Mutating an antibody Fv against a BON domain protein

The target, a BON domain protein from Collimonas fungivorans: MAGNPPSAAVSTAVDDSIITAKVKAGLLHSGDLKNLDLQVQTQNHEVTLSGFADNRAQVDTSIVVAKAVDRVTSVVNHIVIKK

The starting antibody Fv: VH: QVQLVQSGAEVKKPGSSVKVSCKASGGTFRILVISWVRQAPGQGLEWMGWIDIPSGMTNYAQKFQGRVIITADESSNTAYMELNSLKSEDTAVYYCAKEQEDPPGSITYSIAKALEIWGQGTMVTVSS VL: DIVLTQTPLSLPVSLGDQASISCRSSQSLLDSNGNNALHWYLQKPGQSPKLLIYKASNRASGVPDRFSGSGSGTDFTLKISRVEAEDLGVYFCSQSLSGFRATFGAGTKLELK

The two are predicted to dock like this:
């Protein structure tokens, strides 16, 4: 069927790619976060943050950056605080 | 339990600005997420935006982008909503409300949060 | 934006009646964690809204068990098993699925016949 709109699965994959890019951009624009080596993965509008932070405030801000991105429904925190 | 007390009613001219305050008590202000919602006379509810107090980040409804500024002052436990370039259509009751919180130590943070506690509302009338 | 359509807009009742209010969403409100991002508020005359039900079916603190919510995806229902005078007012459904761009239904006025 030529011209049909994308399926729900394809639309979710496109959304997830856009979400990942926006979360990464948001992390880079946050002064305290831009030097952290954080990984961003998005599946089905759920963002998973992993990697390392220096303190809890950085973890909390990273979570909010991800939550503020359009179409994000959930954020999973796997960021480890370095000692 | 958190309580939200708002500033008093205001009468404004078109083209001016209004700044409504929302003072929190009975909890920890620093951890709150505060949303602003308005209601024109005889109309429904319209979400305007929020502020995440811990981070200072804001997000605004597209309709209000560029006209609304939401801020917080931790020293006075007060959030503010400023609406600029007022029009007669902006006549409404303005509410602040706090979102439900994630439990301490949560790994998963859901966006699907209800507005748990509401302020009493602030009537803003825009007329010439 | 996600549009919420409430029916009916006005619901006349007698005290003691069962009442049922519908909220239909233009998009599914079921998130990847299995939560429905649909909430119900009551606004009594001259008062601010008060949370009744969150995530489709969970009663907020202090809300009597005569209030119940059900539904998933796009179709949601609020039921009051036996209407009392204190239940009169306007009921709003609201969604908060993503992006913090909450929207509200137009409201259902529960009023005496």
């Amino acid at each position: 069927m030529a011209g049909n709109p994308p399926s729900a699965a394809v639309s979710t994959a496109v959304d997830d790619s856009i979400i990942t890019a926006k979360v990464k951009a948001g992390l880079l624009h946050s002064g305290d976060l831009k030097n952290l080596d954080l990984q961003v993965q998005t599946q089905n509008h759920e963002v998973t943050l992993s990697g390392f932070a220096d303190n809890r405030a950085q973890v909390d801000t990273s979570i909010v950056v991800a939550k503020a991105v359009d179409r994000v429904t959930s954020v999973v925190n796997h960021i480890v605080i370095k000692k | 339990q958190v309580q939200l007390v708002q500033s008093g009613a205001e009468v404004k001219k078109p083209g001016s600005s209004v700044k409504v305050s929302c003072k929190a008590s009975g909890g920890t202000f620093r951890i709150l997420v505060i949303s602003w919602v308005r209601q024109a006379p005889g109309q429904g509810l319209e979400w305007m935006g929020w502020i995440d107090i811990p981070s200072g980040m804001t997000n605004y409804a597209q309709k209000f982008q560029g006209r609304v500024i939401i801020t917080a002052d931790e020293s006075s436990n007060t959030a503010y909503m400023e609406l600029n370039s007022l029009k007669s259509e902006d006549t409404a009751v303005y509410y602040c409300a706090k979102e439900q919180e994630d439990p301490p130590g949560s790994i998963t943070y859901s966006i699907a949060k209800a507005l748990e506690i509401w302020g009493q509302g602030t009537m803003v009338t825009v007329s010439s | 934006d996600i549009v919420l359509t409430q029916t009916p807009l006005s619901l006349p009742v007698s005290l003691g009646d069962q009442a049922s209010i519908s909220c239909r969403s233009s998009q599914s409100l079921l998130d990847s964690n299995g939560n429905n991002a649909l909430h119900w508020y009551l606004q009594k005359p001259g008062q601010s809204p008060k949370l009744l039900i969150y995530k489709a079916s969970n009663r907020a603190s202090g809300v009597p068990d005569r209030f119940s919510g059900s539904g998933s995806g796009t179709d949601f229902t609020l039921k009051i098993s036996r209407v009392e005078a204190e239940d009169l007012g306007v009921y709003f459904c609201s969604q908060s699925l993503s992006g913090f761009r909450a929207t509200f239904g137009a409201g259902t006025k529960l009023e005496l016949k």

The site comprised a helical face from R56 to A68, a loop from V69 to T73, and the following strand through N77, with N44 and E46 nearby. Heavy CDR-H2 lay against the helix, CDR-H3 paired with the strand's backbone, and the light chain met the loop. Antibody residues are labelled heavy or light and numbered sequentially along each chain; unlabelled residues belong to the target.

All structures and effects here were computed from models of the interface, not measured. Each mutant was built on the best design so far, the incumbent, and compared with it.

Mutant 1. With heavy N59F, binding was expected to increase relative to the incumbent, the starting Fv. The CDR-H2 asparagine had only grazed A68, and the phenylalanine found no lasting partner. Elsewhere, heavy S55, M57 and I107 gained packing on D60, T61 and V76 respectively, while light N33, L97 and S98 lost contacts. Any benefit therefore seemed indirect, perhaps a shift in how the Fv sat. The mutation was kept.

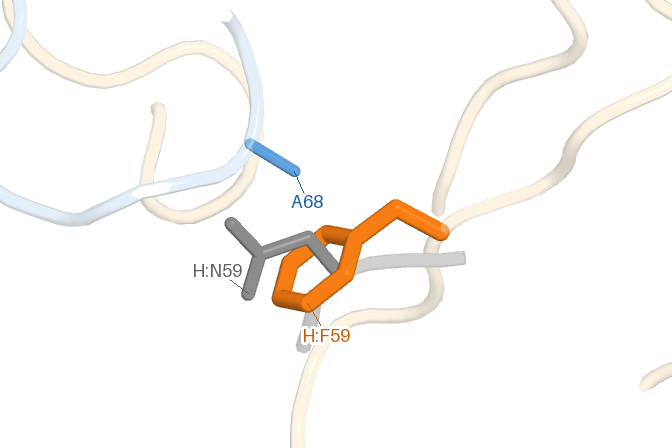
Heavy N59F beside A68, with the old side chain in gray, the new one in orange and the target in blue. Dashes in these pictures mark polar contacts in a single prediction; the text counts only contacts that most of the models share.

Mutant 2. Heavy K113L was predicted to be a far worse binder than the incumbent. Neither side chain held a steady target contact at this CDR-H3 position, so the contacts did not explain the drop. The lysine may have supported the loop's shape.

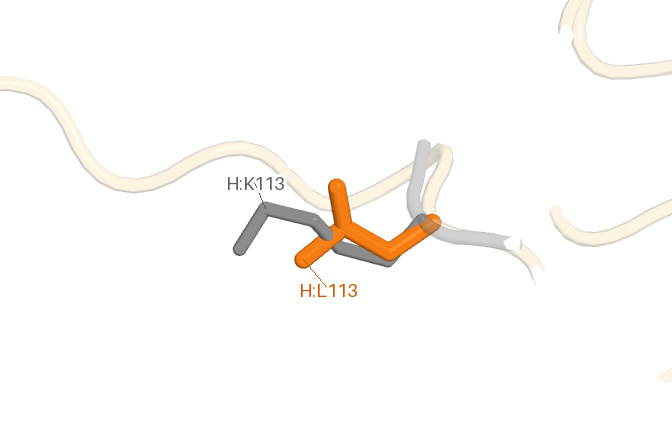
Heavy K113L, with no target residue near enough to draw.

Mutant 3. Heavy S55E brought a large loss in computed affinity. The CDR-H2 serine had packed against D60, whereas the mutant could not be placed reliably on the target. Glutamate added both length and negative charge beside an aspartate, and either could have been responsible.

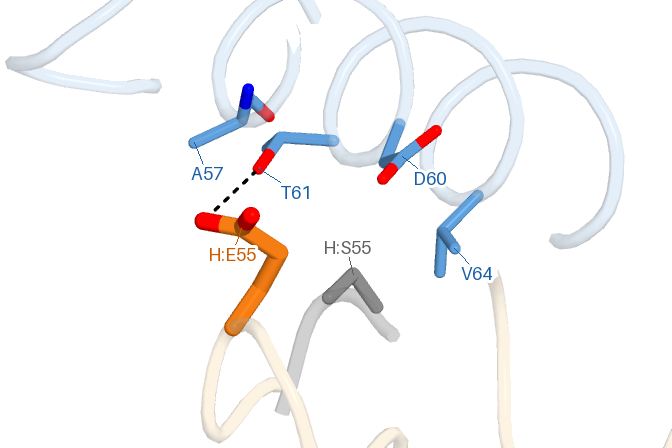
Heavy S55E near A57, D60, T61 and V64.

Mutant 4. Light R101Q underperformed the incumbent in modelled binding. This CDR-L3 arginine had formed a salt bridge with D70 in the starting Fv, but had no steady contact in the incumbent, and neither did glutamine. New packing of heavy F59 on V64 and A68 did not compensate. A looser attraction between the positive charge and D70 may have been lost.

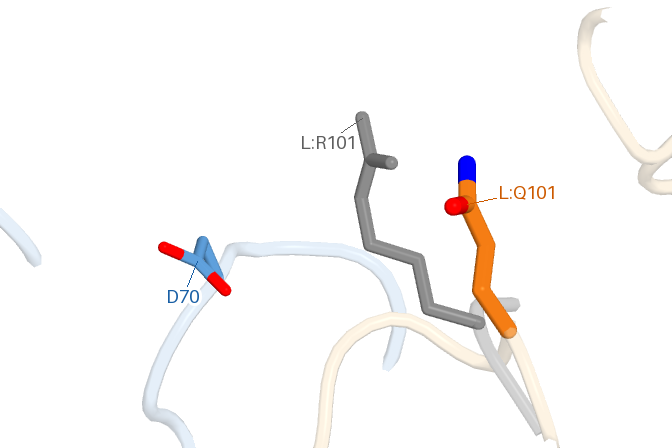
Light R101Q near D70.

Mutant 5. With heavy S55L, binding was expected to fall far below the incumbent's. The serine's contact with D60 again gave way to an uncertain binding arrangement. Because leucine is uncharged, repulsion could not account for both results at this position. A need for a small side chain fitted them better.

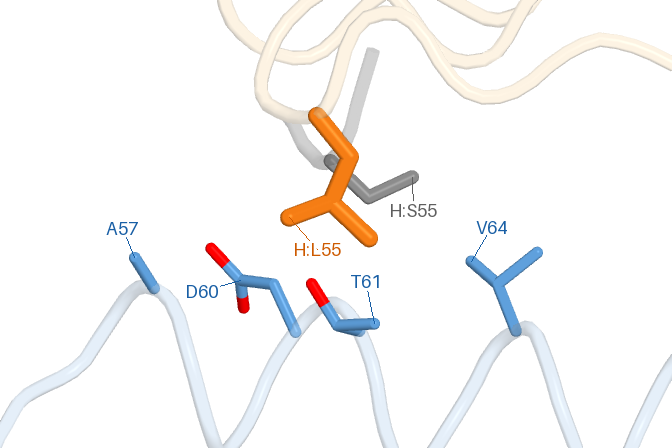
Heavy S55L, overlaid on the incumbent's pose, near A57, D60, T61 and V64.

Mutant 6. Heavy Y109N was modelled as a much weaker binder than the incumbent. The CDR-H3 tyrosine had hydrogen-bonded to R56, packed on I63 and paired its backbone with V75; the mutant had no dependable pose. Asparagine could in principle keep the backbone bond, so the missing reach and surface of the ring were the likelier cause.

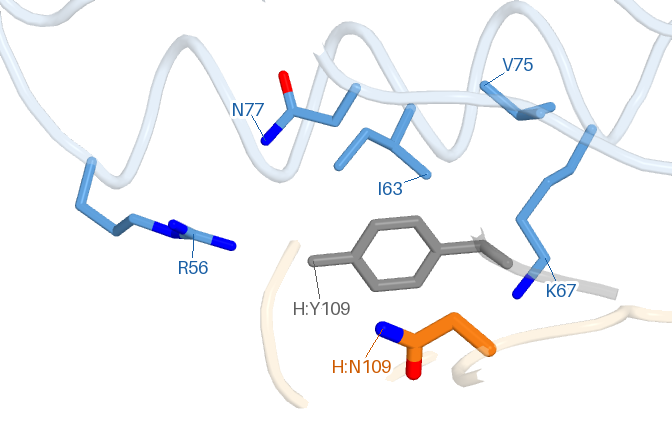
Heavy Y109N, overlaid on the incumbent's pose, near R56, I63, K67, V75 and N77.

Mutant 7. Heavy I111D showed a steep loss in predicted affinity. The CDR-H3 isoleucine had nestled against K67, V72 and T73, with a backbone-to-backbone hydrogen bond to T73. With aspartate, the model settled on no convincing complex. Despite the nearby lysine, burying a carboxylate beside backbone carbonyls was probably costly.

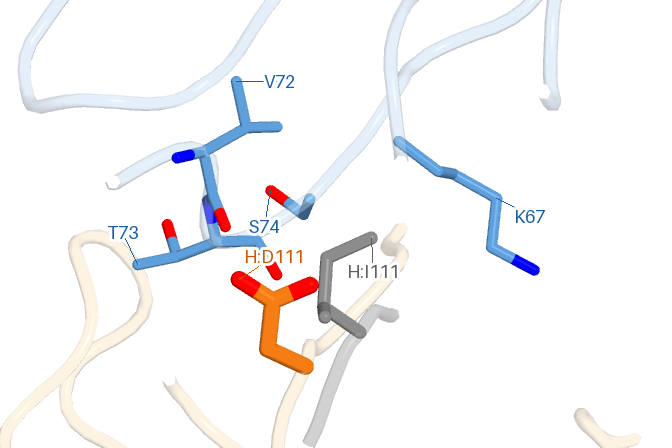
Heavy I111D, overlaid on the incumbent's pose, near K67, V72, T73 and S74.

Mutant 8. Heavy D52N fell well short of the incumbent in computed binding. The CDR-H2 aspartate had packed on V64, and the mutant's placement was unreliable. The two side chains are almost the same size, and that single contact did not explain so large an effect.

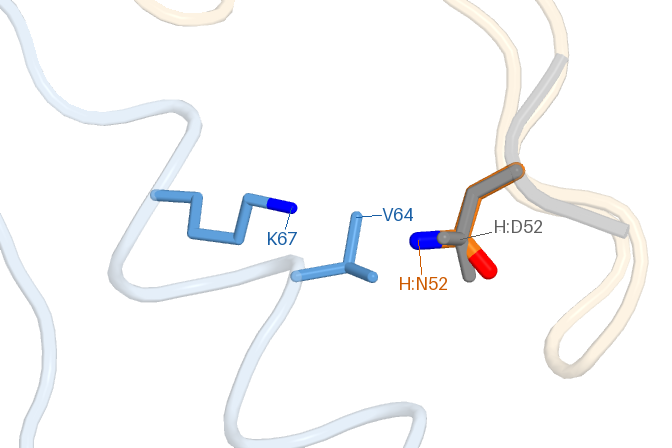
Heavy D52N, overlaid on the incumbent's pose, near V64 and K67.

Mutant 9. With heavy D52Y, binding was expected to rise above the incumbent's. Tyrosine covered T61 as well as V64. Heavy I31 gained packing on D60 and I63, and heavy W50 on A68, while the three contacts gained in mutant 1 disappeared. Negative charge was evidently dispensable here, and a broad ring probably suited the helix's methyl-bearing side chains. The mutation joined heavy N59F in the incumbent.

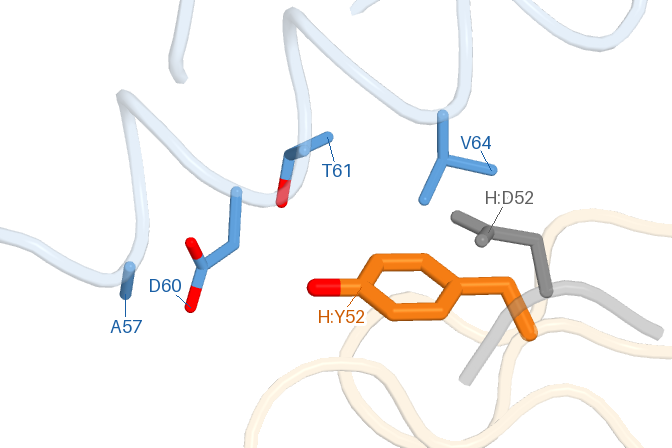
Heavy D52Y near A57, D60, T61 and V64, with the previous Fv overlaid on the new pose.

Mutant 10. Heavy M57Y was predicted to be a worse binder than the incumbent. Methionine had spanned V64 and V65, but tyrosine kept only V65, and heavy I31 lost I63. A flexible chain seemed to fit these two valines better than a rigid ring.

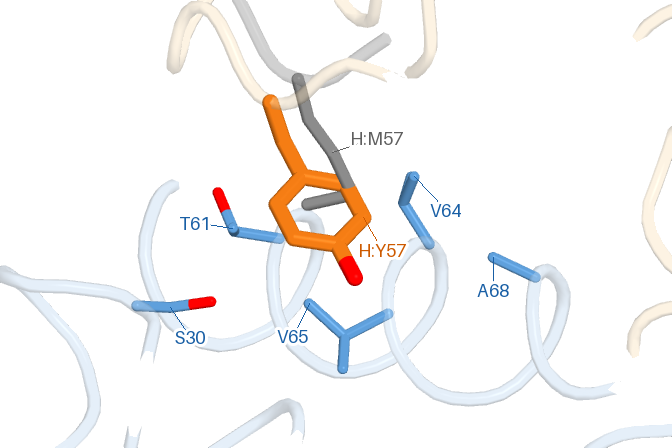
Heavy M57Y near S30, T61, V64, V65 and A68.

Mutant 11. Light S98V left computed affinity essentially unchanged. In the incumbent, this CDR-L3 serine hydrogen-bonded to D70 and the backbone of R71, and packed on R71. Valine, lacking a hydroxyl, merely brushed D70, and heavy I31, I107 and I111 each lost a contact. The serine's bonds apparently added little net benefit, perhaps because water could replace them. The serine stayed.

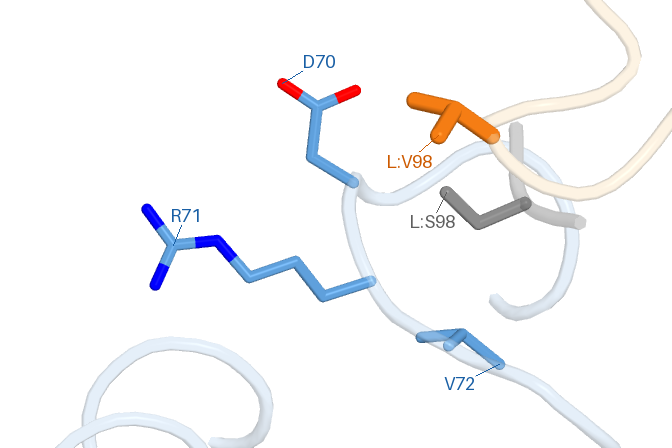
Light S98V near D70, R71 and V72.

Mutant 12. Light S98T paralleled the incumbent in modelled binding. Threonine preserved both hydrogen bonds and the packing on R71, although heavy I107 lost its packing on N77. Keeping or removing the hydroxyl thus made little difference, and this mutation was not adopted either.

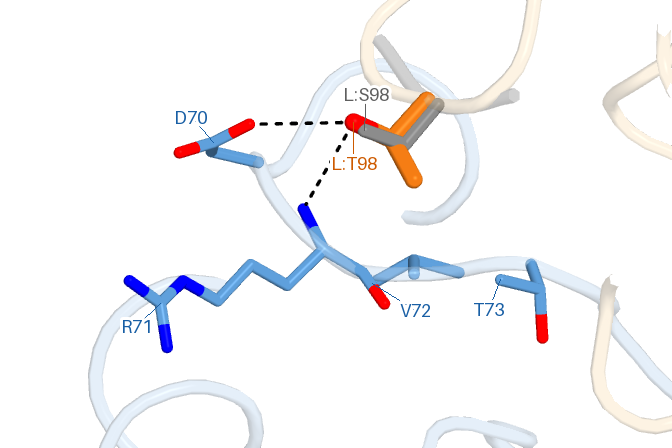
Light S98T near D70, R71, V72 and T73.

Mutant 13. With heavy I111T, binding was expected to increase greatly over the incumbent's. Threonine retained isoleucine's packing on K67, V72 and T73 and its backbone pairing, while adding hydrogen bonds to the backbones of V72 and T73. Heavy S110 gained a backbone hydrogen bond to K67, though heavy I31 lost packing on I63 and heavy I107 on N77. Unlike aspartate, threonine offered a branched shape and an uncharged hydrogen-bond donor, which probably let it both fill the spot and satisfy the target's backbone. It was carried forward.

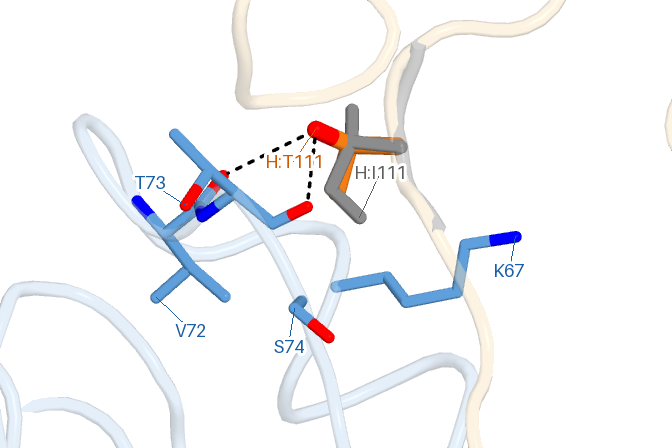
Heavy I111T near K67, V72, T73 and S74.

Mutant 14. Light F100W was predicted to be about as good a binder as the incumbent. Both CDR-L3 rings packed on V64, K67 and A68. The larger one reached no new partner, suggesting that phenylalanine already covered the patch, and phenylalanine was retained.

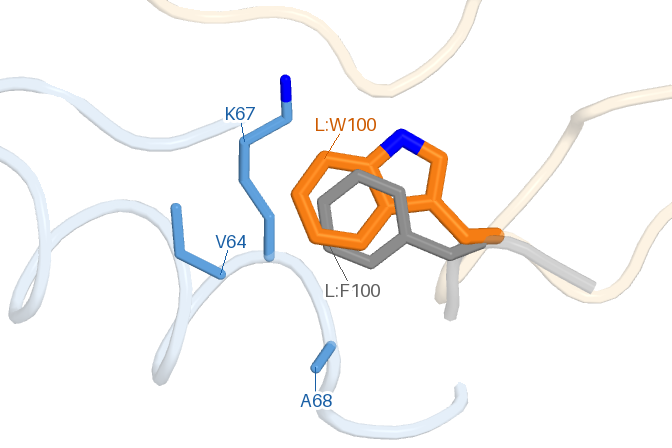
Light F100W near V64, K67 and A68.

Mutant 15. Heavy Y52G produced a loss in computed affinity. Glycine gave up the packing on T61 and V64; heavy R30 and I31 also lost D60, and light F100 lost V64. This supported the inference that the ring helped seat its neighbours on the helix, so tyrosine stayed.

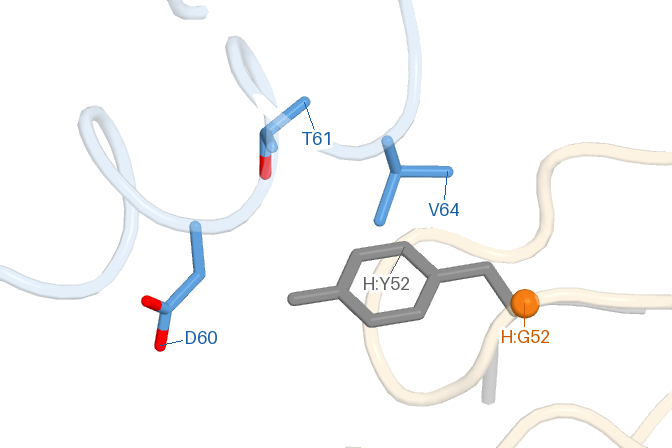
Heavy Y52G near D60, T61 and V64.

Mutant 16. Light L97G matched the incumbent in predicted binding. The CDR-L3 leucine had packed on T73, while glycine only skimmed V72. Light N33 gained a hydrogen bond to E46, and light F100 lost V64. Either the leucine contributed little or these changes offset one another, and the incumbent stood.

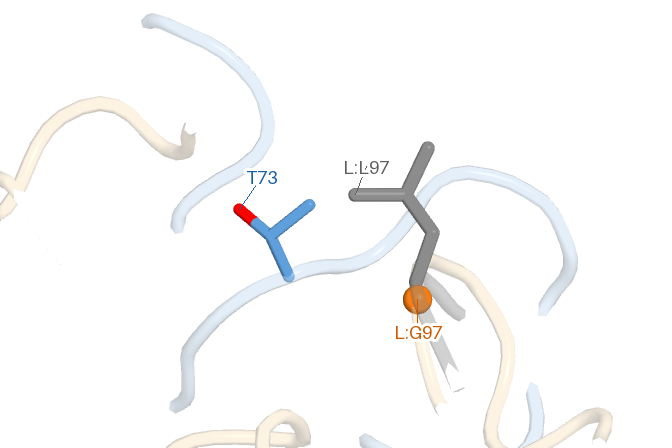
Light L97G near T73.

The best design was heavy N59F+D52Y+I111T, with a confidently modelled interface and far better predicted binding than the start.

Its sequence: VH: QVQLVQSGAEVKKPGSSVKVSCKASGGTFRILVISWVRQAPGQGLEWMGWIYIPSGMTFYAQKFQGRVIITADESSNTAYMELNSLKSEDTAVYYCAKEQEDPPGSITYSTAKALEIWGQGTMVTVSS VL: DIVLTQTPLSLPVSLGDQASISCRSSQSLLDSNGNNALHWYLQKPGQSPKLLIYKASNRASGVPDRFSGSGSGTDFTLKISRVEAEDLGVYFCSQSLSGFRATFGAGTKLELK

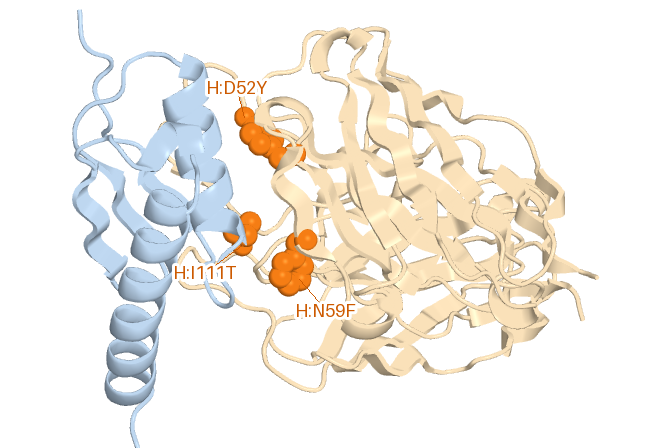
The final complex, with the target in pale blue, the Fv in pale orange and the mutated side chains as orange spheres.

Against this target, the predictions favored nonpolar cover for the helix and hydrogen bonds to the exposed backbone beyond it. On the helix, that meant tyrosine at heavy 52 over T61 and V64, flexible methionine at heavy 57 over V64 and V65, and either tested ring at light 100 over V64, K67 and A68. Heavy W50 added packing, heavy R30 formed a salt bridge with D60, and phenylalanine at heavy 59 appeared to help indirectly. Along the loop and strand, CDR-H3 paired with the backbones of T73, V75 and N77, favoring tyrosine at heavy 109 and, above all, a branched, neutral hydroxyl at heavy 111.

Light 97 and 98 tolerated the mutations tried. The predictions argued against bulk at heavy 55, a ring at heavy 57, asparagine or glycine at heavy 52, shrinking heavy 109 and burying an acid at heavy 111. They also favored keeping heavy K113 and light R101, even where neither showed a steady target contact.